Engineer: The target is a Mycobacterium protein named as tryptophanase, possibly only one domain of it, and the binder is a 68-residue minibinder. Residues are counted along each chain as shown.
Target sequence: MSTSDEVTFAWALTTEAHELFTPRERAWICITLGAGDSTRVVEHLLNAIAKHELTLTDDLVDSAFDWFVGFMGTDKEPRLRALVKSLRSPPLTPPQTSADWLPRAQRVVRRVPRTR
Starting binder sequence: PSEELEAIIRYLEENGDKLDLEELREIKREFERRLEEAGLSEEEKARIYRKFMRVFKKAVRPLLDAEQ

Predicted complex (target, then binder):
Amino acid sequence: MSTSDEVTFAWALTTEAHELFTPRERAWICITLGAGDSTRVVEHLLNAIAKHELTLTDDLVDSAFDWFVGFMGTDKEPRLRALVKSLRSPPLTPPQTSADWLPRAQRVVRRVPRTR
Amino acid sequence: PSEELEAIIRYLEENGDKLDLEELREIKREFERRLEEAGLSEEEKARIYRKFMRVFKKAVRPLLDAEQ
């Protein structure tokens, strides 16, 4: 992913995850992007999103995958692979009857990942 | 020029579903090395890299989803 594409991705993530950050943290994002360290910002944003289990749009998850793939074969790969793998939009859930058994999709969204 | 790089892309397109992650990492490292050494303009490098990454991510995505 080019530096320009990475900056664009960082801003899209910032917009999506704006609720996670204080004004001070948003200022750090702006300053760090302005300094040209867009990779550091993207990793920071994805870590925060994963930590807070924020669900991303399918487009943003795909963009995170595209971003990560550029690091395959580098020493950053294992960490970034785990990070991106933890990201998800909600899975498609078949319509459930009102039978009131716990819908599997609701469990997955609330508890990623769950030990059984 | 870029014929060697295009051959790698074509190989990956035709065989990517038969490769594991380590093989894909090796292909990416080798592709990037050859891309840097090819003496191409930045515009040609970007075009060819985008083409490679399109095919590469298609091969990687199923393996990443299956990773435990």
How does the starting design sit?

Analyst: Two binder helices, 2 and 3, lie against a target surface built from the helix around D62 to F71, the loop at M72 and G73, and the helix from E77 to K85. Binder helix 3 supplies the greasy contacts: M53, F56, V60 and L64 reach target V69, M72, F65, F68 and the side of R81. Around them, binder K57 pairs with target D66, R61 with D62, and E67, in the loop after the helix, with R81. On binder helix 2, R25 pairs with target E77, while the side chains of K28 and R29 hydrogen-bond to the backbone of the turn at G70, M72 and G73. All of this is computed, not measured: structures come from a prediction model, and each verdict on binding reflects how favorably that model rates the variant's interface.

Engineer: The first candidate carries two mutations, Y49F and E67R. Y49 is on helix 3 with only light contact to target M1 and G70. What happens?

Analyst: The pair is predicted to be strongly deleterious, so the incumbent stays. E67 had a salt bridge with target R81, and an arginine there would put two positive charges face to face, a likely part of the problem. The model gives no reliable placement for the variant, so its new contacts can't be read, and the two mutations can't be separated.

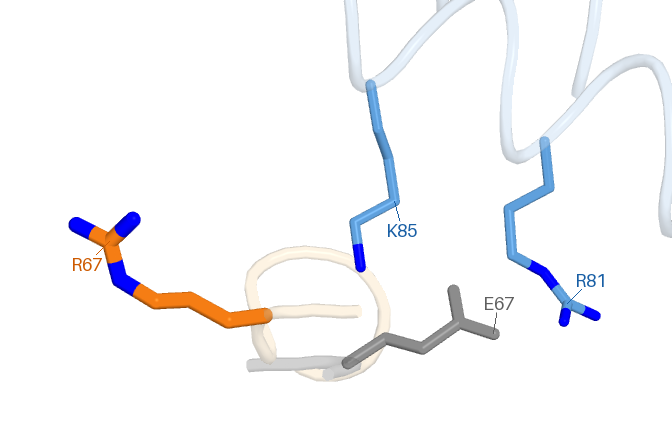
Close-up of E67R near target R81 and K85, with the old side chain gray, the new one orange and the target residues blue. Each close-up shows one of several predicted models, with close polar atoms joined by dashes; the description keeps to bonds found in a majority of the models.

Engineer: Next, E32K on helix 2, which lightly touches target G70, together with V60I on helix 3, where the valine sits against target F65 and M72.

Analyst: This candidate is expected to be a much weaker binder, and the incumbent is unchanged. Isoleucine is as greasy as valine but larger, so crowding beside F65 and M72 is one possible reason. The charge reversal at E32 could matter too, and without a dependable pose the contacts don't decide between them.

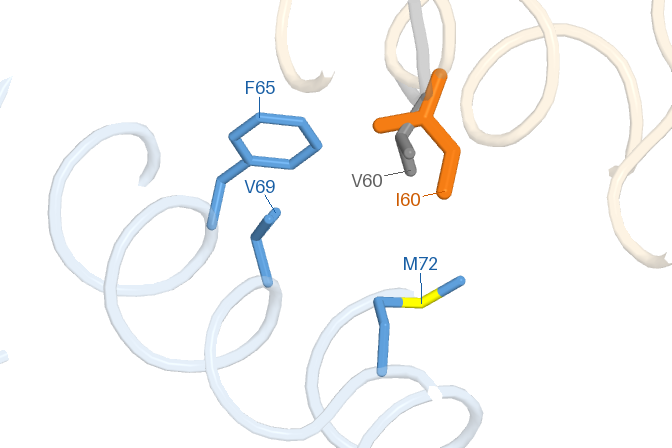
Close-up of V60I beside target F65, V69 and M72.

Engineer: Then K28A and E67F. One shortens the helix 2 lysine at the target's turn; the other puts an aromatic ring where E67 meets target R81.

Analyst: Binding is predicted to weaken greatly, and neither mutation is kept. Alanine can't make the side-chain hydrogen bonds that K28 gives to the backbone of target G70 and M72, and phenylalanine has no charge to offer R81. Either loss could contribute. The variant's own pose is too uncertain to show what replaces them.

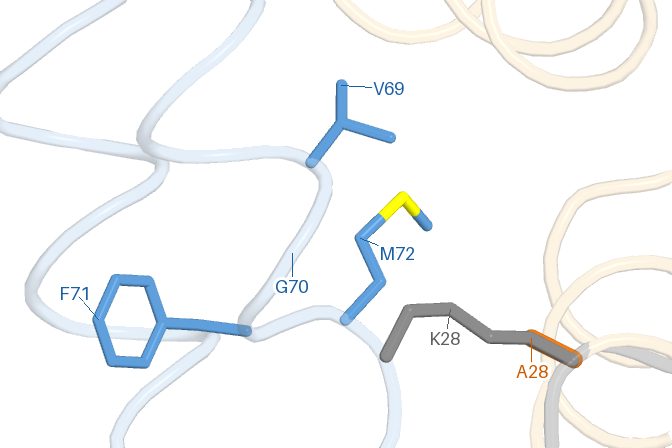
Close-up of K28A, laid onto the earlier design's pose, with target V69, G70, F71 and M72.

Engineer: A triple candidate now: L21A, K57Y and R61Q. L21 is on helix 2, just reaching target M72.

Analyst: Strongly deleterious, according to the prediction; the incumbent holds. K57 and R61 are the binder's positive charges facing target D66 and D62, and both also lie against F65. Tyrosine and glutamine are neutral, so both salt bridges are given up at once, which plausibly hurts. The model can't place this variant confidently, and the share of L21A is unknown.

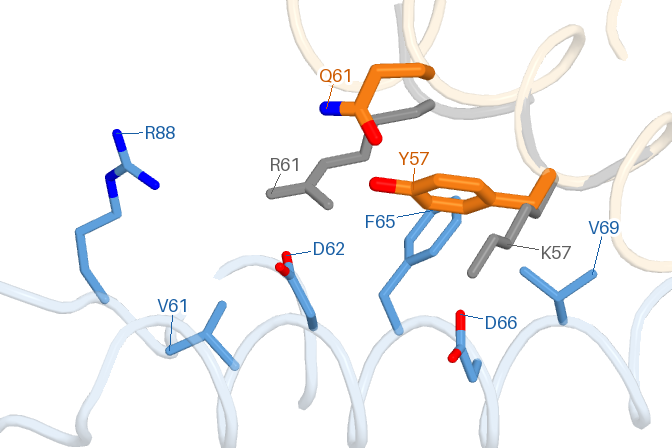
Close-up of K57Y and R61Q, laid onto the earlier design's pose, with target D62, F65, D66 and V69.

Engineer: What about F56M with R61D? F56 is the helix 3 aromatic resting on target V69 and M72.

Analyst: It is expected to be a far weaker binder, so nothing changes in the incumbent. R61D sets a negative charge opposite target D62, turning an attraction into a likely repulsion. F56M keeps a greasy side chain but loses the ring. The charge clash is the easier suspect, though no trustworthy pose emerges to confirm it.

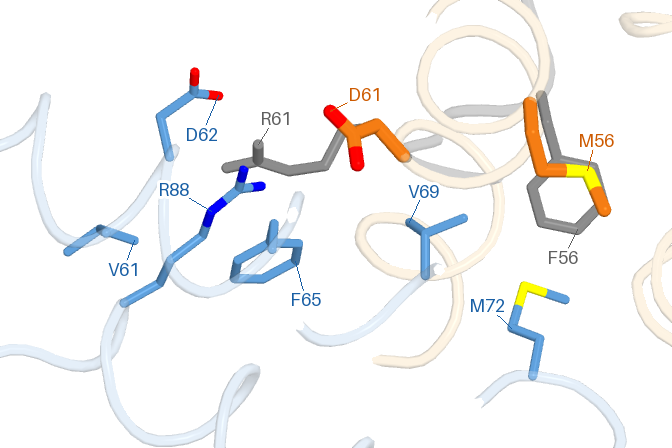
Close-up of R61D and F56M with target D62, F65, V69 and M72.

Engineer: The following candidate combines L21M, E32Y and L64A. L64 is near the end of helix 3, against target F65, F68 and R81.

Analyst: The model predicts a large loss of binding, and the incumbent remains. Alanine is much smaller than leucine, so it probably leaves the two target phenylalanines poorly covered. L21 and E32 had only slight contacts to begin with, but their replacements are bigger and can't be cleared of blame, since the predicted placement is unreliable.

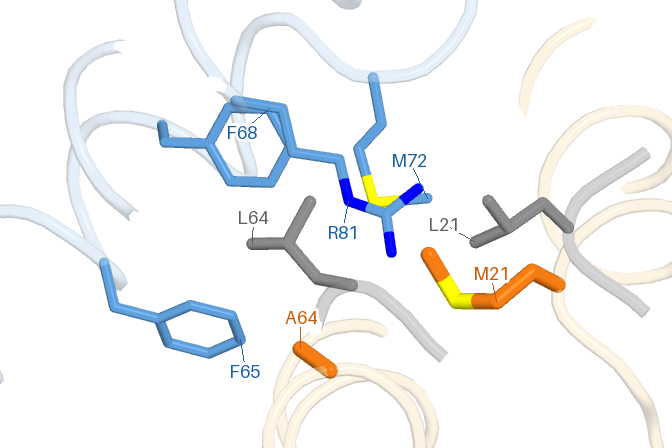
Close-up of L64A and L21M with target F65, F68, M72 and R81.

Engineer: Now R25Q, R29Y and R61K. Two of these sit on helix 2: R25 pairs with target E77, and R29 bonds to the backbone of G73.

Analyst: Predicted to be deleterious, plainly but less drastically than the candidates so far. The incumbent stays. Glutamine removes the charge that met E77, and tyrosine lacks arginine's charged, many-handed end group. R61K at least keeps a positive charge. With three mutations and no confident new pose, the cost can't be divided among them.

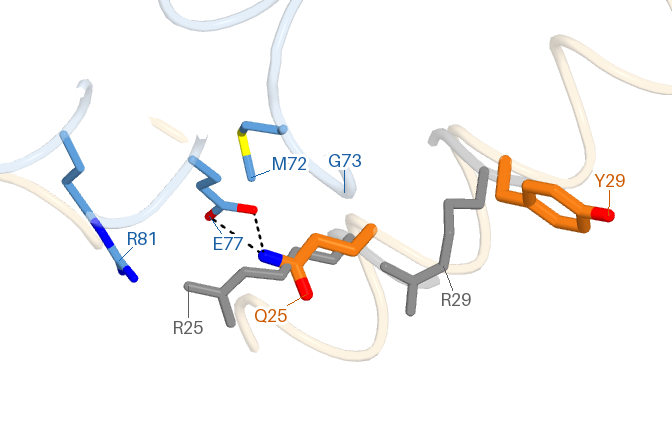
Close-up of R25Q and R29Y with target M72, G73, E77 and R81.

Engineer: R34K on helix 2 and K51R on helix 3 come next. Neither residue has a steady contact with the target.

Analyst: This pair is predicted to be beneficial, and it becomes the new incumbent. The contacts don't explain the gain: both positions stay off the target before and after. Each swap trades one positively charged residue for another, so any effect would have to be indirect, perhaps through the binder's own fold.

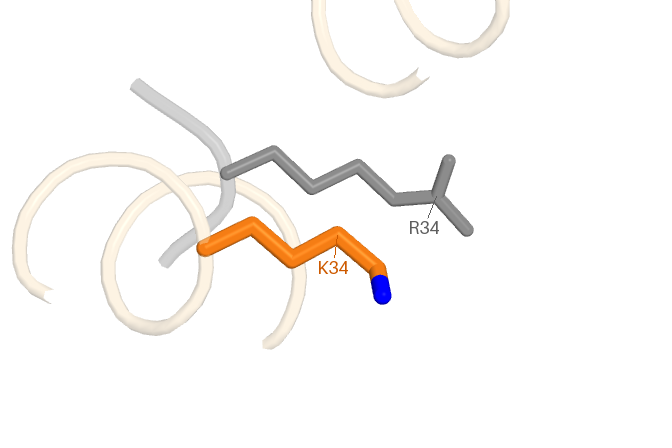
Close-up of R34K, with no target residue near enough to be drawn.

Engineer: On that incumbent, try L21D, R61K and L64A together.

Analyst: The result is expected to be a weaker binder, so the incumbent is kept. Here the pose is readable. D21 does gain something, a salt bridge with target R81 and contact with M72. Against that, K61 loses the salt bridge to D62 and only grazes F65, while A64 no longer reaches the target at all. Neighboring V60 and L63 pick up some greasy contacts, and K57 drops F65. The new salt bridge apparently doesn't repay what is lost across helix 3.

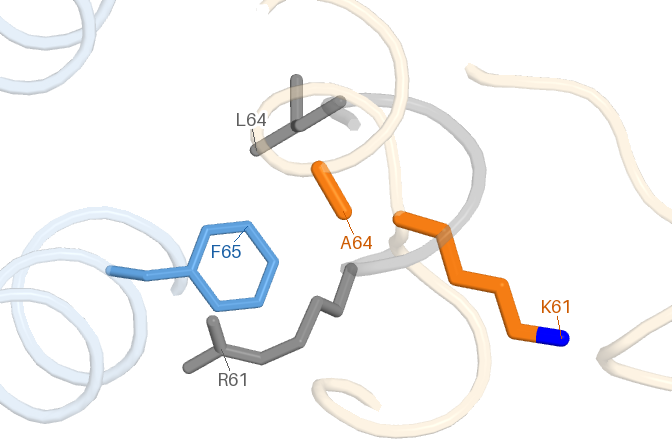
Close-up of L64A and R61K with target F65, the old binder laid onto the new pose.

Engineer: E32Q and M53F? In the current pose E32 has no steady target contact, and M53 lies on target V69.

Analyst: Predicted to be neutral, so the incumbent isn't replaced. Q32 still makes no steady contact. F53 keeps V69 and adds contact with the side of D66, while the binder as a whole shifts its pose. The site seems to have room for a larger greasy side chain at 53, but the extra contact brings no predicted advantage.

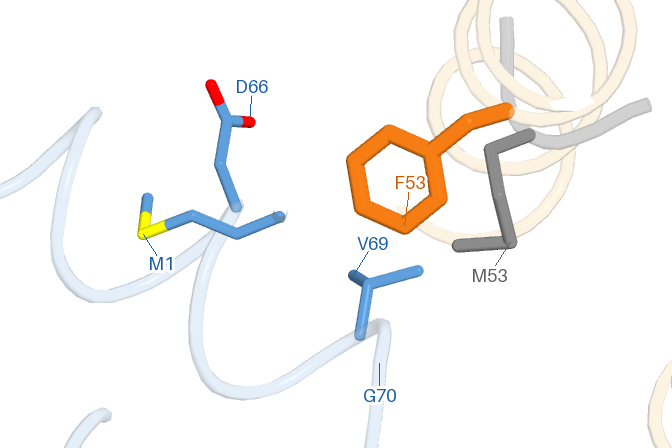
Close-up of M53F with target M1, D66, V69 and G70.

Engineer: Three helix 3 mutations this time: M53L, F56I and R61Y.

Analyst: Together they are predicted to weaken binding, and the incumbent stands. L53 still covers target V69. I56, however, has only a faint touch on V69 and no longer meets M72, and Y61 rests on F65 without the salt bridge to D62. The likely reading is that losing the ring at 56 and the charge at 61 costs more than the surviving contacts return, though the pose also moves.

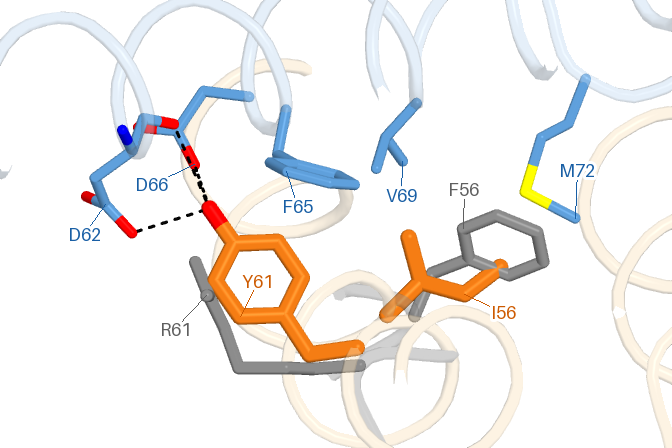
Close-up of R61Y and F56I with target D62, F65, D66, V69 and M72.

Engineer: Next are E32A and K57E, the second reversing the charge that faces target D66.

Analyst: A strongly deleterious result is predicted; neither is carried forward. E57 stays near D66 and V69 but loses F65, and it now brings a negative charge up to a negative charge. Because position 32 has no steady contact in either version, K57E is the likelier cause, though the pair was never split.

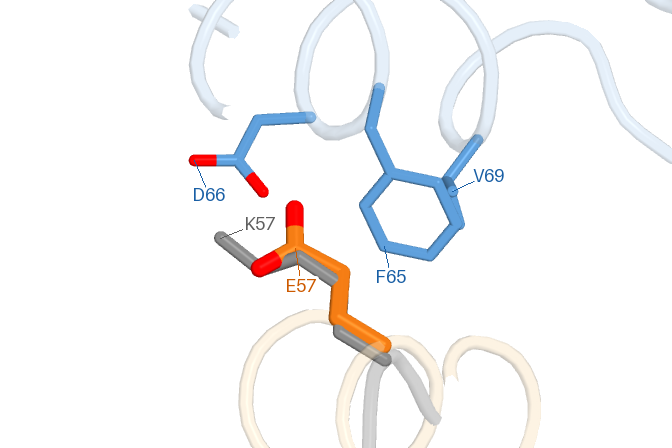
Close-up of K57E with target F65, D66 and V69.

Engineer: And K28L with R61W, two larger greasy side chains in place of positive ones?

Analyst: Expected to bind far more weakly, leaving the incumbent as it was. Leucine can't form K28's hydrogen bonds to the backbone of target G70 and M72. Tryptophan could in principle lie on F65, but it carries no charge for D62. Lost polar pairing at both places is a reasonable inference, even though the variant's pose is unclear.

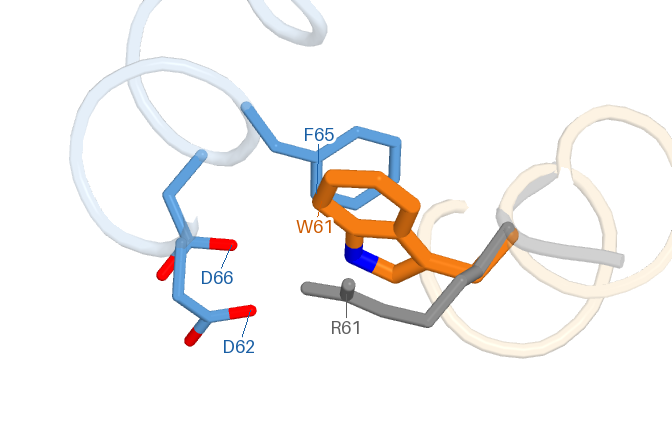
Close-up of R61W, laid onto the earlier design's pose, with target D62, F65 and D66.

Engineer: Another triple: K28A, F56Y and K57I.

Analyst: Binding is predicted to drop sharply, so the incumbent is untouched. K28A and K57I remove two positive side chains, one serving the turn and one paired with D66. F56Y is the gentler change, keeping the ring and adding a hydroxyl. The charge losses look more serious, but the model's uncertain placement leaves that unproven.

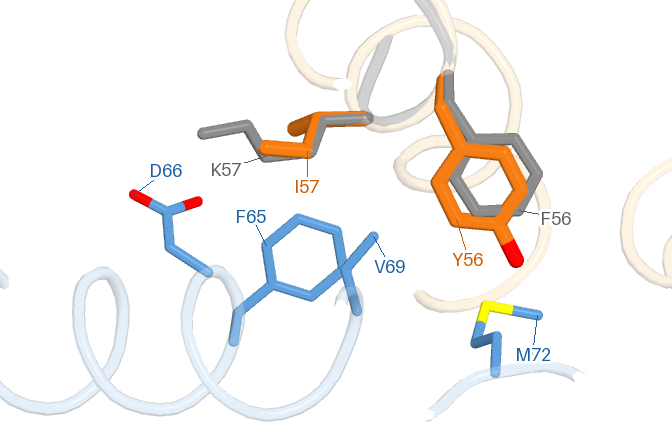
Close-up of K57I and F56Y, laid onto the earlier design's pose, with target F65, D66, V69 and M72.

Engineer: Consider K57R with L64M, both fairly conservative.

Analyst: Neutral, by prediction, and the incumbent keeps its place. R57 retains the salt bridge with D66 and the contact with V69, giving up only F65. M64 still covers F65, F68 and R81, and the backbone of E67 gains a hydrogen bond to K85. Similar charge and similar greasiness appear to preserve the interface without improving it.

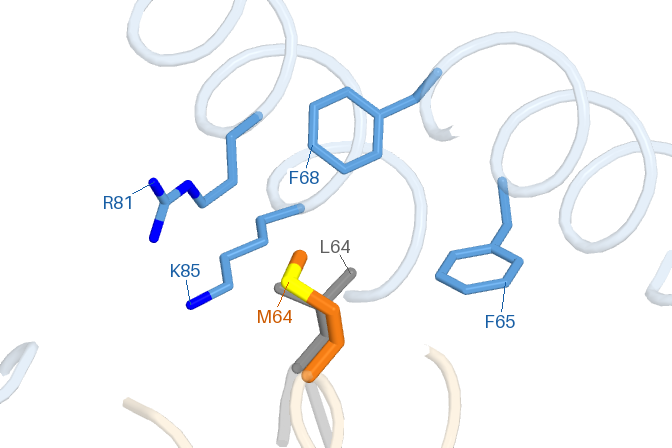
Close-up of L64M with target F65, F68, R81 and K85.

Engineer: F56M again, now with V60Y, a much bulkier residue against target F65 and M72?

Analyst: This one is predicted to be a much weaker binder; the incumbent stays. Tyrosine is far larger than valine and carries a polar hydroxyl, so it may not fit the greasy spot V60 fills. F56M again takes away a ring. No firm pose is available to weigh one against the other.

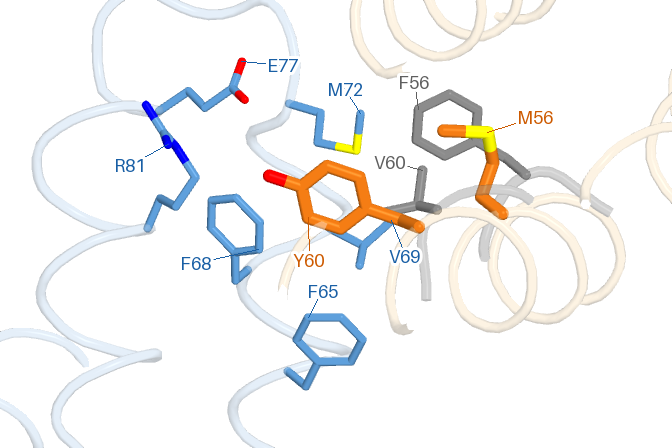
Close-up of V60Y and F56M with target F65, F68, V69, M72 and R81.

Engineer: The next candidate has N15H on helix 1, A59L on helix 3, and L64W. Only position 64 touches the target.

Analyst: It is predicted to strengthen binding by a large margin, and all three mutations enter the incumbent. W64 keeps F65, F68 and R81 and extends to V84 and K85, with its backbone also hydrogen-bonding to K85. E67 now touches K85 as well, while K57 lets go of F65. The broad aromatic surface is a likely contributor, but H15 and L59 make no steady target contact and their indirect effects can't be excluded.

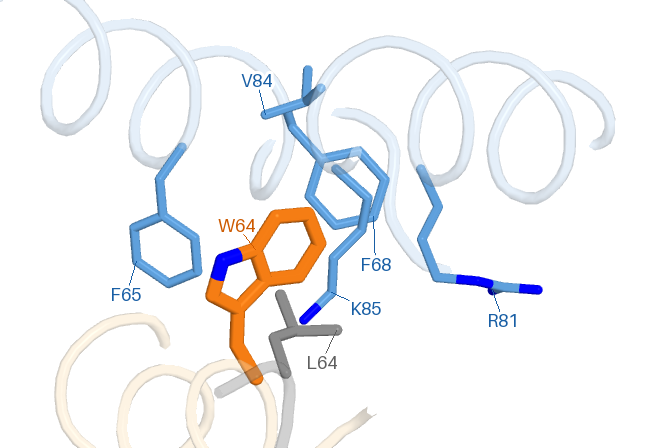
Close-up of L64W with target F65, F68, R81, V84 and K85.

Engineer: With that incumbent, R29Y and F56Y?

Analyst: The pair is predicted to be deleterious, so the incumbent is retained. Y56 still lies on target V69 and M72, just as F56 did. Y29 loses the hydrogen bond to the backbone of G73 and keeps only a passing touch there. That makes R29Y the more visible loss, although a hydroxyl in a greasy spot at 56 could also cost something.

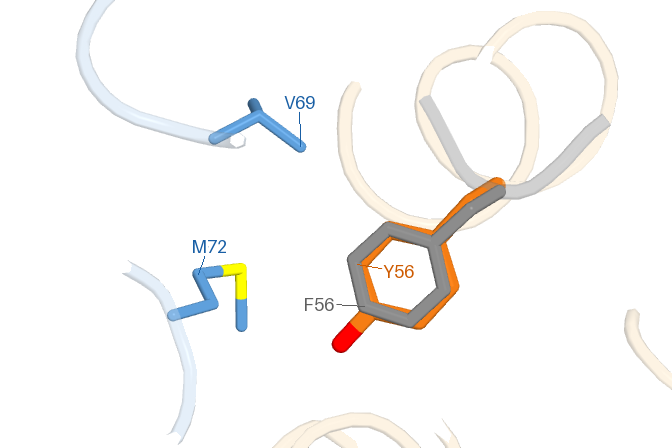
Close-up of F56Y with target V69 and M72.

Engineer: And R25K, R29Y and F56E?

Analyst: Strongly deleterious in the prediction, and none of it is adopted. K25 keeps the salt bridge with E77 but loses its contact with G73, and Y29 has no steady contact left. E56 holds V69 but not M72, and a charged side chain is a poor match for that greasy pair. K28's hydrogen bonds also move from G70 and M72 to V69, so the whole turn is gripped differently.

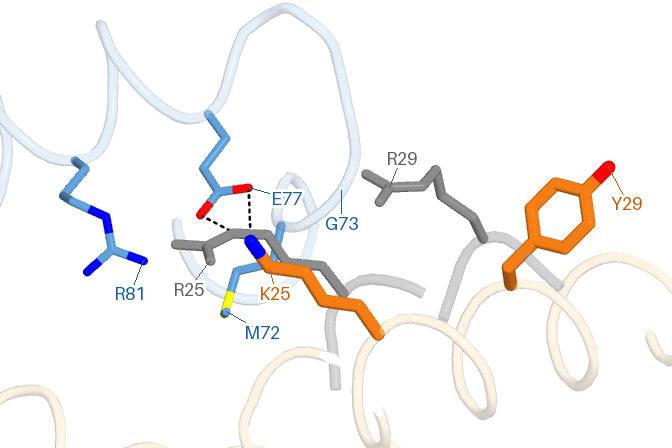
Close-up of R25K and R29Y with target M72, G73, E77 and R81.

Engineer: Which design is best overall?

Analyst: The incumbent that took in N15H, A59L and L64W on top of R34K and K51R. It is predicted to be a much stronger binder than the starting design, with a confident modelled interface. Whether it binds in reality is unknown.
Final binder sequence: PSEELEAIIRYLEEHGDKLDLEELREIKREFERKLEEAGLSEEEKARIYRRFMRVFKKLVRPLWDAEQ

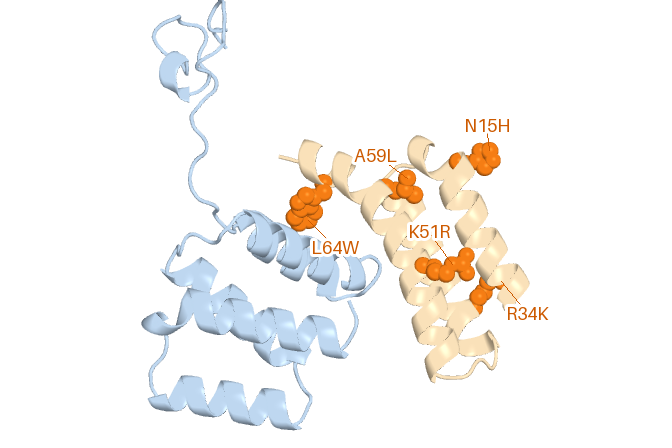
The whole final complex, target pale blue and binder pale orange, with the side chains that differ from the start shown as orange spheres.

Engineer: What does this target want from a binder?

Analyst: The predictions favor a greasy strip on helix 3, flanked by well-placed charges. Position 64 wants a large greasy side chain: methionine is tolerated alongside K57R, tryptophan appears in the strongest candidate, and both candidates with alanine are weaker. Position 56 favors plain phenylalanine over target V69 and M72; methionine, isoleucine, tyrosine and glutamate all occur in weaker candidates, always with other mutations. Valine at 60 is best left alone, since both larger replacements come with large losses. Position 53 is more forgiving, as phenylalanine there is neutral.

Engineer: And the charged positions?

Analyst: Position 57 needs a positive charge facing target D66: arginine serves about as well as lysine, while neutral or negative replacements accompany large losses. Position 61 favors arginine in particular, which pairs with D62 and also covers F65; even lysine appears only in weaker candidates. On helix 2, keep K28 and R29 for the backbone of the target's turn, and R25 for E77 and G73. Keep E67 near target R81 too, because arginine and phenylalanine there both sit in much weaker candidates.

Engineer: What should be avoided?

Analyst: Negative charge facing D62 or D66, positive charge added opposite R81, and small side chains over F65 and F68. Most of these mutations were tested in company, so the individual blame is inference. Positions off the interface deserve some attention as well: R34K with K51R is predicted to help, for reasons the contacts don't reveal.